# Edits to a minibinder against peroxiredoxin-6

Target, peroxiredoxin-6: MPGLLLGDEFPNFEADTTIGRIKLHDFLGSSWGILFSHPKDFTPVCTTELACACRVSDEFQKRGVKMIALSIDSVEDHRNWSKDVMAFNDATETTLPFPIIADDKRELSLSILYPATTGRNFDELLRVIDSLQLTARKKVATPVNWKPGEEVMVIPSLSEAEAAVLFPNGVTAKEVPSGKNYLRYTQP

Starting binder: IRLARIIATPQAGVKDPPATLRAFGRHLRRLAREDASTNAQRLRRFERILRFAREHGLSLAIMFEPN

Backbone model:
């Protein structure tokens, strides 16, 4: 069977970072992780992005998620730029609470420089983490526009008998023209 | 460690963000069909994901699930 990409084992590799040379799998250990790629250090949008990542790092830590960033810039650039990012946050520290991979030798990829002018929505990243952790833990899926705390859907592979055992507080099915009972909801 | 999610964000200056995201989706599906049973093959696949994103103005957030 062809690989699925998602759900596949992620490769281990060594990389130079602001905390020294690491092996990715050793860094992550048995933890959830998130890798942020950014185009280039010392640019306005990337600075505000990493500053935001720093400000919300406690939220990732509470969820058991290790953070790591990556760009083509050198370790020296990353360390110097971290001072700008921390100053943007009015912090007294000069180092970020997560390492930055230096892909300056192109060991991981070729780079095409394209300025970043759209920052990422970190609330969305946290929402996705919440969904992934919930769905890894329970036989459910989060519907469109789901927010943590809202109802979830029972995965279609569960029979009615299996769902009744796993969700004893109740499952509500939405009727559809096909008559098929796959739009099933429960409170997680 | 498993790959749980890739979130791609088109940067400003991408001429057709929806078309770029569709092309990325096709790229990922092509990569998923390739043999990736060894660490070296999986790393090469990761390198191609990063390269496409950089060439087409996509920022990535890649999420990992523990085994």

All structures and outcomes described here were computed, and none was measured experimentally.

## 1. Glu47Arg

Judged against the starting design, the Glu47Arg variant's predicted hold was firmer. In the binder's second helix, Glu47 had rested against target Leu108. Arginine formed a salt bridge with target Glu107, suggesting that positive charge suited this loop. Although binder Arg42 lost its salt bridge to target Glu9, the variant became the baseline.

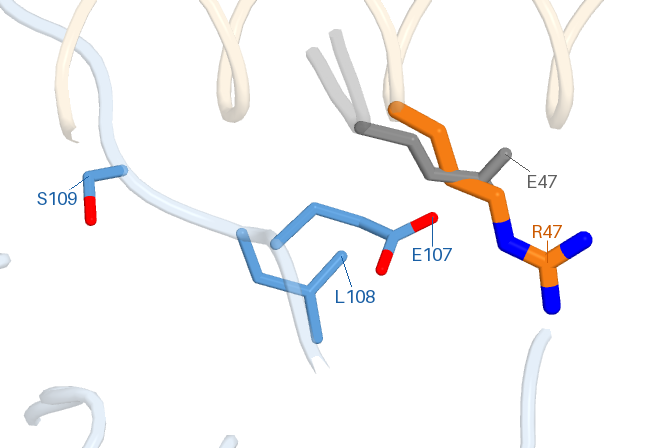
Glu47Arg beside target Glu107, Leu108 and Ser109, with the old side chain gray, the new one orange and target residues blue. The close-ups each come from a single predicted structure, whose polar contacts are dashed; the text follows the consensus of the predictions, so the two can differ.

## 2. Arg47Ser

After Arg47Ser, the binder was predicted to hold on more loosely than the baseline. Short, uncharged serine gave up the salt bridge to target Glu107 and found no lasting partner, which probably explained the decline. Arg47 stayed.

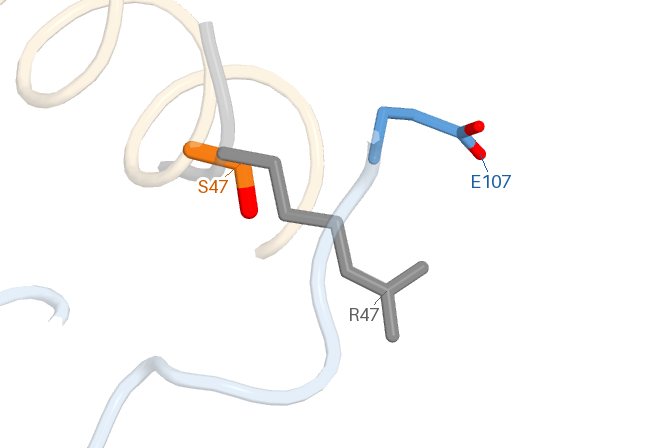
Arg47Ser with target Glu107.

## 3. Arg2Met

Arg2Met looked like a step backward in the predictions and was dropped. Arg2, in the binder's first strand, had lain against target Gly7 and Asp8. Positive charge may have been useful near that aspartate, but the variant could not be placed reliably, leaving the cause uncertain.

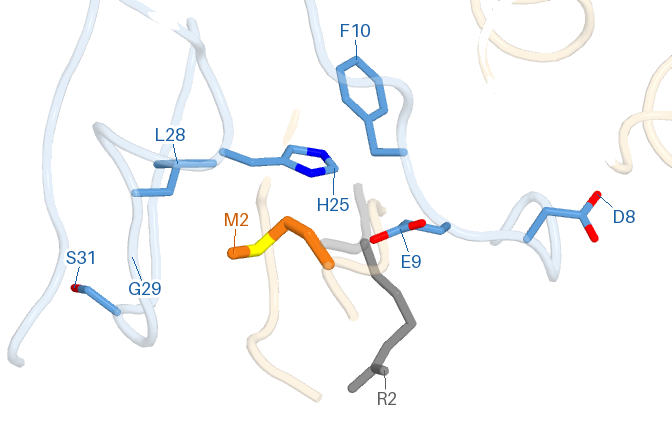
Arg2Met with target Asp8, Glu9, Phe10 and nearby residues.

## 4. Ile6Trp

Ile6Trp greatly weakened predicted binding and was discarded. In the binder's first strand, Ile6 had touched target Leu110 and Ser111 and shared a backbone hydrogen bond with Ile112. The bulky indole may not have fitted, although no dependable model of the complex emerged to show this.

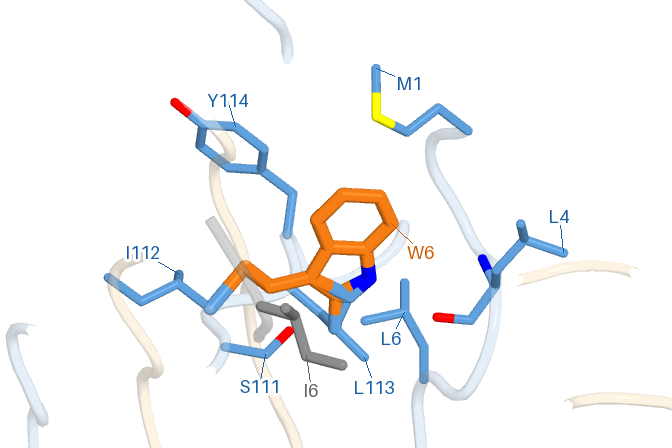
Ile6Trp with target residues including Ser111, Ile112 and Leu113.

## 5. Pro18Val

Against the baseline, the Pro18Val variant's predicted hold was looser. Pro18, in the binder's first helix, had met target Leu132, whereas valine made no persistent contact. Binder Asn39, Leu50 and Phe64 also lost interactions, so the proline may have helped position distant parts of the binder. It was retained.

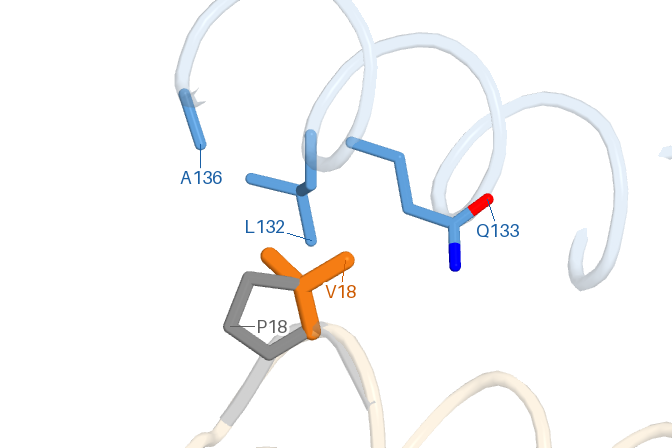
Pro18Val near target Leu132, Gln133 and Ala136, with the old binder overlaid on the new pose.

## 6. Ile7Val

After Ile7Val, the binder was expected to hold on about as tightly as the baseline. This first-strand position lost its backbone hydrogen bonds to target Ser111 and Ile112. New contacts, from binder Arg5 to target Val128 and binder Gln11 to target Ala116, may have compensated. The edit was not adopted.

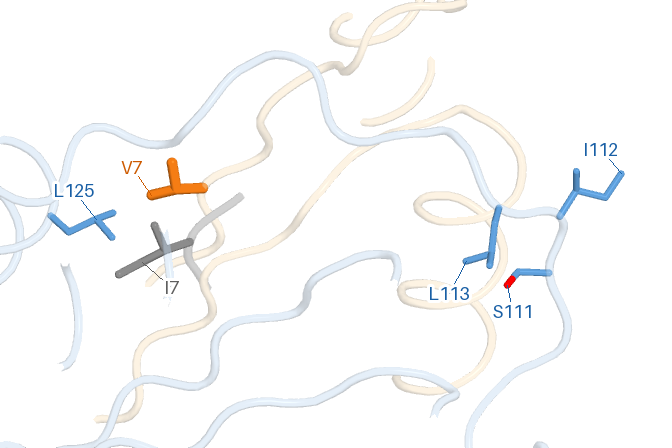
Ile7Val with target Ser111, Ile112, Leu113 and Leu125.

## 7. Leu50Trp

Leu50Trp was a setback in the predictions. Leu50, in the binder's second helix, had nestled against the target loop from Glu107 to Leu110. Tryptophan instead met target Ser37, Leu70 and Ser71 and hydrogen-bonded to Asp103. These partners apparently did not make up for leucine's fit against the loop, and Leu50 stayed.

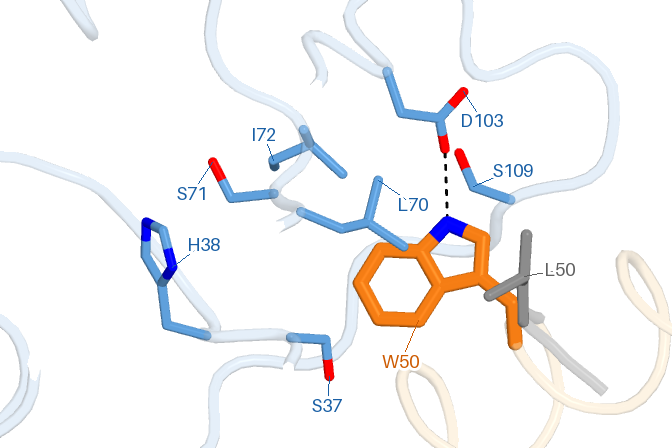
Leu50Trp with target Ser37, Leu70, Ser71, Asp103 and nearby residues.

## 8. Arg47Tyr

Arg47Tyr weakened predicted binding. Tyrosine reached target Glu107 and Leu108 but could not form arginine's salt bridge. With glutamate and serine also inferior here, positive charge seemed to matter more than reach alone. The baseline kept Arg47.

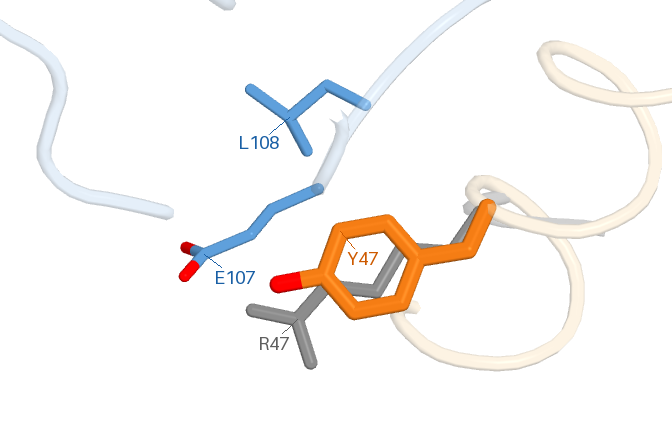
Arg47Tyr with target Glu107 and Leu108.

## 9. Glu65Met

The Glu65Met variant's modelled hold was firmer than the baseline's. Both side chains, in the binder's second strand, lay against target Trp32, but nonpolar methionine plausibly suited the aromatic ring better than a carboxylate did. Elsewhere, binder Thr9 gained contact with target Thr118, while binder Leu50 lost target Ser109. The variant became the baseline.

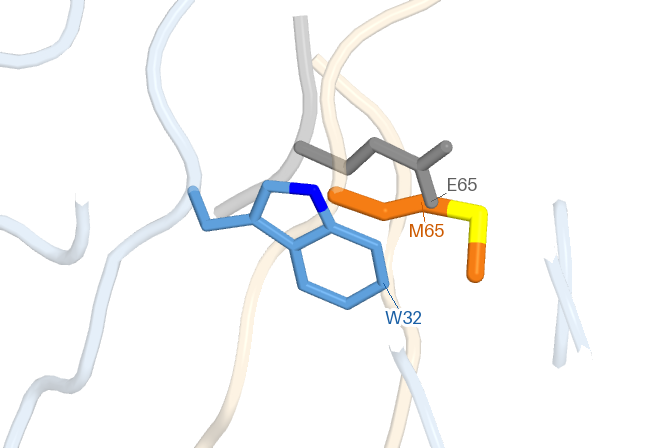
Glu65Met with target Trp32.

## 10. Leu28Gln/Asn39Leu/Arg45Gln

After Leu28Gln/Asn39Leu/Arg45Gln, the binder was predicted to hold on far more loosely than the baseline. In its first helix, Gln28 lost leucine's nonpolar contact with target Leu5 and only grazed Gly3. In its second, Leu39 lost asparagine's hydrogen bond to the backbone of target Asn12, and Gln45 traded a salt bridge with target Asp8 for a hydrogen bond to the Leu4 backbone. The pose also shifted. No single edit could be blamed, and none was kept.

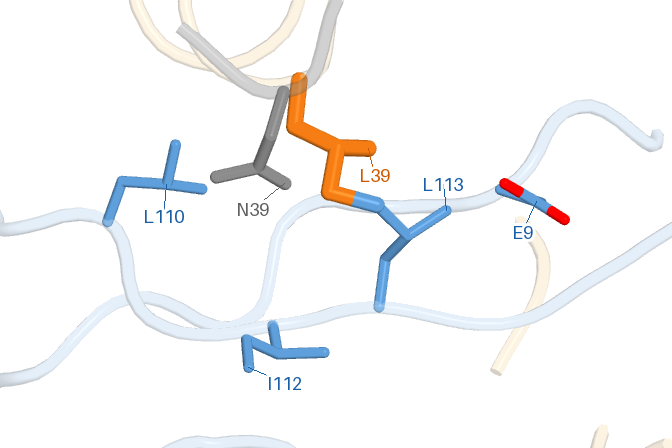
Asn39Leu with target Glu9, Leu110, Ile112 and Leu113, with the old binder overlaid on the new pose.

## 11. Asn39Asp/Leu58Ile/Met63Pro

Asn39Asp/Leu58Ile/Met63Pro looked like a large step backward in the predictions, yielded no trustworthy placement and was discarded. Binder Asn39 had hydrogen-bonded to the backbone of target Asn12, and binder Leu58 through its own backbone to target Tyr114. Met63, in the binder's second strand, had contacted target Ile34, Leu125, Val128, Ile129 and Leu132. Proline lacks methionine's reach and tends to disrupt strands, making it a plausible cause, but its effect was not isolated.

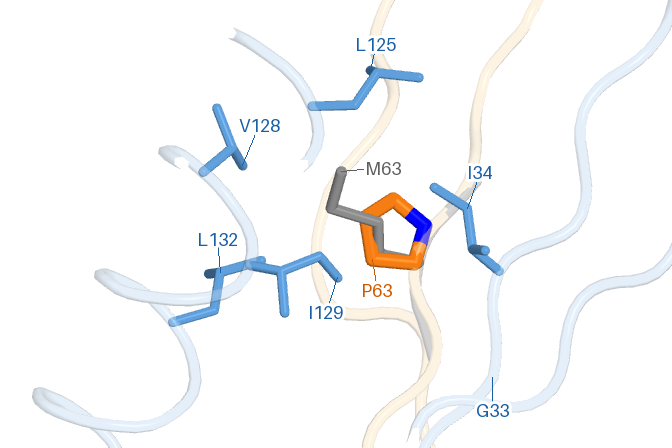
Met63Pro with target Gly33, Ile34, Leu125, Val128, Ile129 and Leu132.

## 12. Gly25Arg

Gly25Arg sharply weakened predicted binding and was dropped. Neither residue at this position in the binder's first helix made lasting contact with the target. However, binder Gln11 lost its hydrogen bonds to the backbone of target Thr117 and Thr118, and binder Thr9 lost contact with Thr118. The large side chain may have disturbed the binder's own packing.

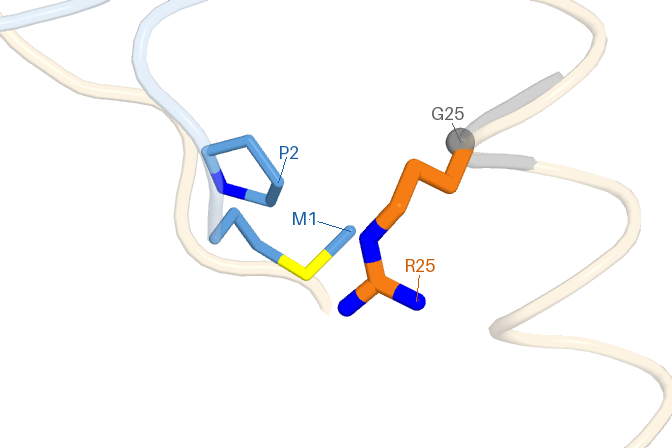
Gly25Arg near target Met1 and Pro2, with the old binder overlaid on the new pose.

## 13. Arg54Asn/Ser59Val/Phe64Leu

Judged against the baseline, the Arg54Asn/Ser59Val/Phe64Leu variant's predicted hold was firmer. In the binder's second helix, Asn54 gave up arginine's salt bridge to target Asp103 and merely brushed the loop around Ser111. In its second strand, Val59 exchanged serine's hydrogen bond to target Tyr114 for contacts with Pro39 and Arg120. Leu64 kept target Phe10 and the backbone bond to Gly33 but lost Leu28, Ile34 and Leu35.

Binder Phe46 also gained contacts with target Pro11 and Leu108. Better nonpolar fit may have outweighed the losses, though no edit could be credited alone. All three entered the baseline.

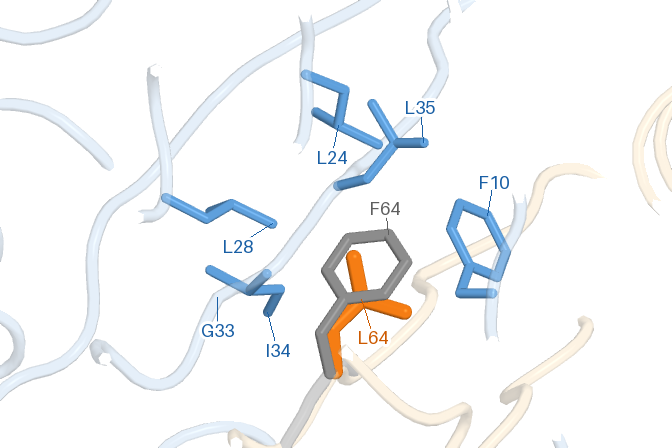
Phe64Leu with target Phe10, Leu24, Leu28, Gly33, Ile34 and Leu35.

## 14. Glu55Asp

After Glu55Asp, the binder was expected to hold on about as tightly as the baseline. Glu55, in the binder's second helix, had leaned on target Leu113, while the shorter aspartate only skimmed Ser111 and Tyr114. The original contact apparently contributed little. The baseline was unchanged.

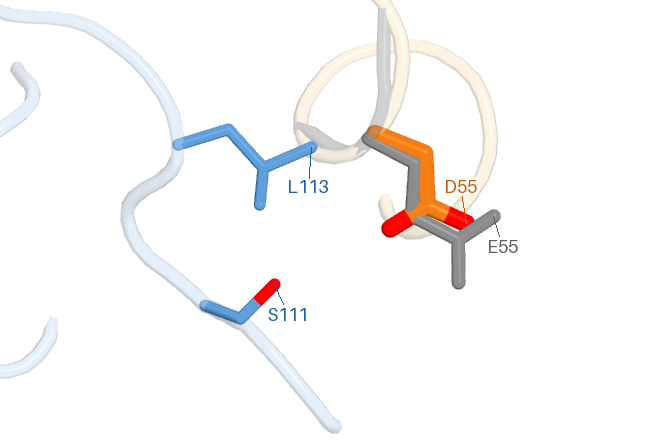
Glu55Asp with target Ser111 and Leu113.

## 15. Ala40Glu

Ala40Glu made no appreciable difference in the predictions and was not adopted. Neither side chain at this position in the binder's second helix engaged the target, probably explaining why the added charge was tolerated.

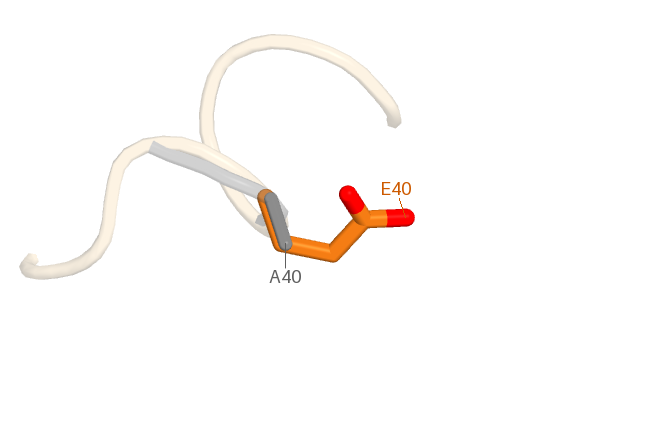
Ala40Glu, with no target residue close enough to be drawn.

## 16. Ile1Val

Ile1Val left predicted binding essentially unchanged. At the binder's amino terminus, valine preserved the backbone hydrogen bond to target Phe10 and the contacts with His25 and Leu28, and also touched Phe10. Either branched side chain seemed adequate, and Ile1 stayed.

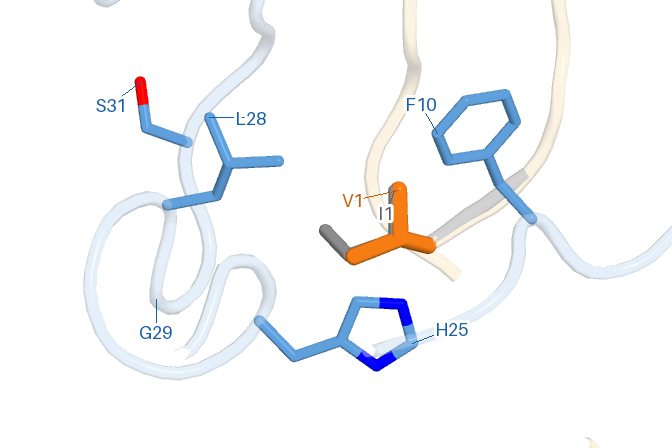
Ile1Val with target Phe10, His25, Leu28, Gly29 and Ser31.

## What the target favored

The best design was variant 13, carrying Glu47Arg/Arg54Asn/Ser59Val/Phe64Leu/Glu65Met. It had a confidently modelled interface and was predicted to bind far better than the starting design.

Final binder: IRLARIIATPQAGVKDPPATLRAFGRHLRRLAREDASTNAQRLRRFRRILRFANEHGLVLAIMLMPN

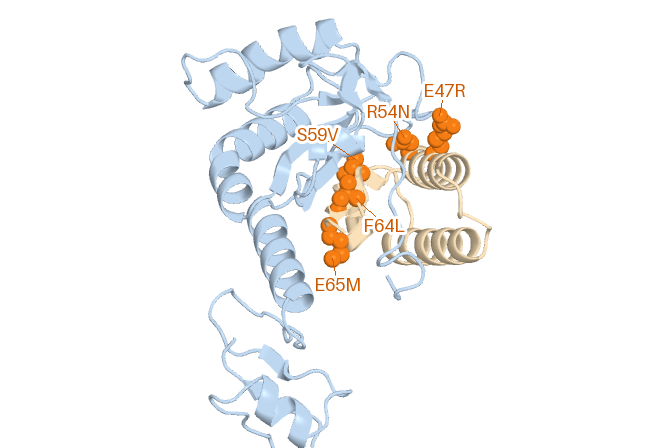
The final complex, with the target pale blue, the binder pale orange and side chains that differ from the start as orange spheres.

The predictions favored a binder anchored by backbone hydrogen bonds: Ile1 and Leu3 to target Phe10, Gly7 and Asp8, and Leu60, Ile62 and Leu64 to target Ser37, Leu35 and Gly33. Nonpolar side chains accompanied this pairing, with binder Met63 against target Ile34 and the Leu125 to Leu132 helix, Met65 against target Trp32, and Phe46 and Leu50 against target Leu108. Binder Val59 and Leu64 were supported only together with Asn54.

Near the target's acidic residues, the predictions favored arginine, most clearly at binder position 47, which in the final model hydrogen-bonded to the Glu107 backbone. Binder Arg2 lay beside target Asp8, while Arg42 and Arg45 formed salt bridges with target Glu9 and Asp8.

Binder positions 1, 7, 40 and 55 tolerated the edits tried. The predictions argued against tryptophan at 6 or 50, arginine in place of Gly25, valine in place of Pro18, and uncharged replacements at 2 or 47. Less certainly, they warned against proline in the second strand and against removing the contacts of Leu28, Asn39 and Arg45 together.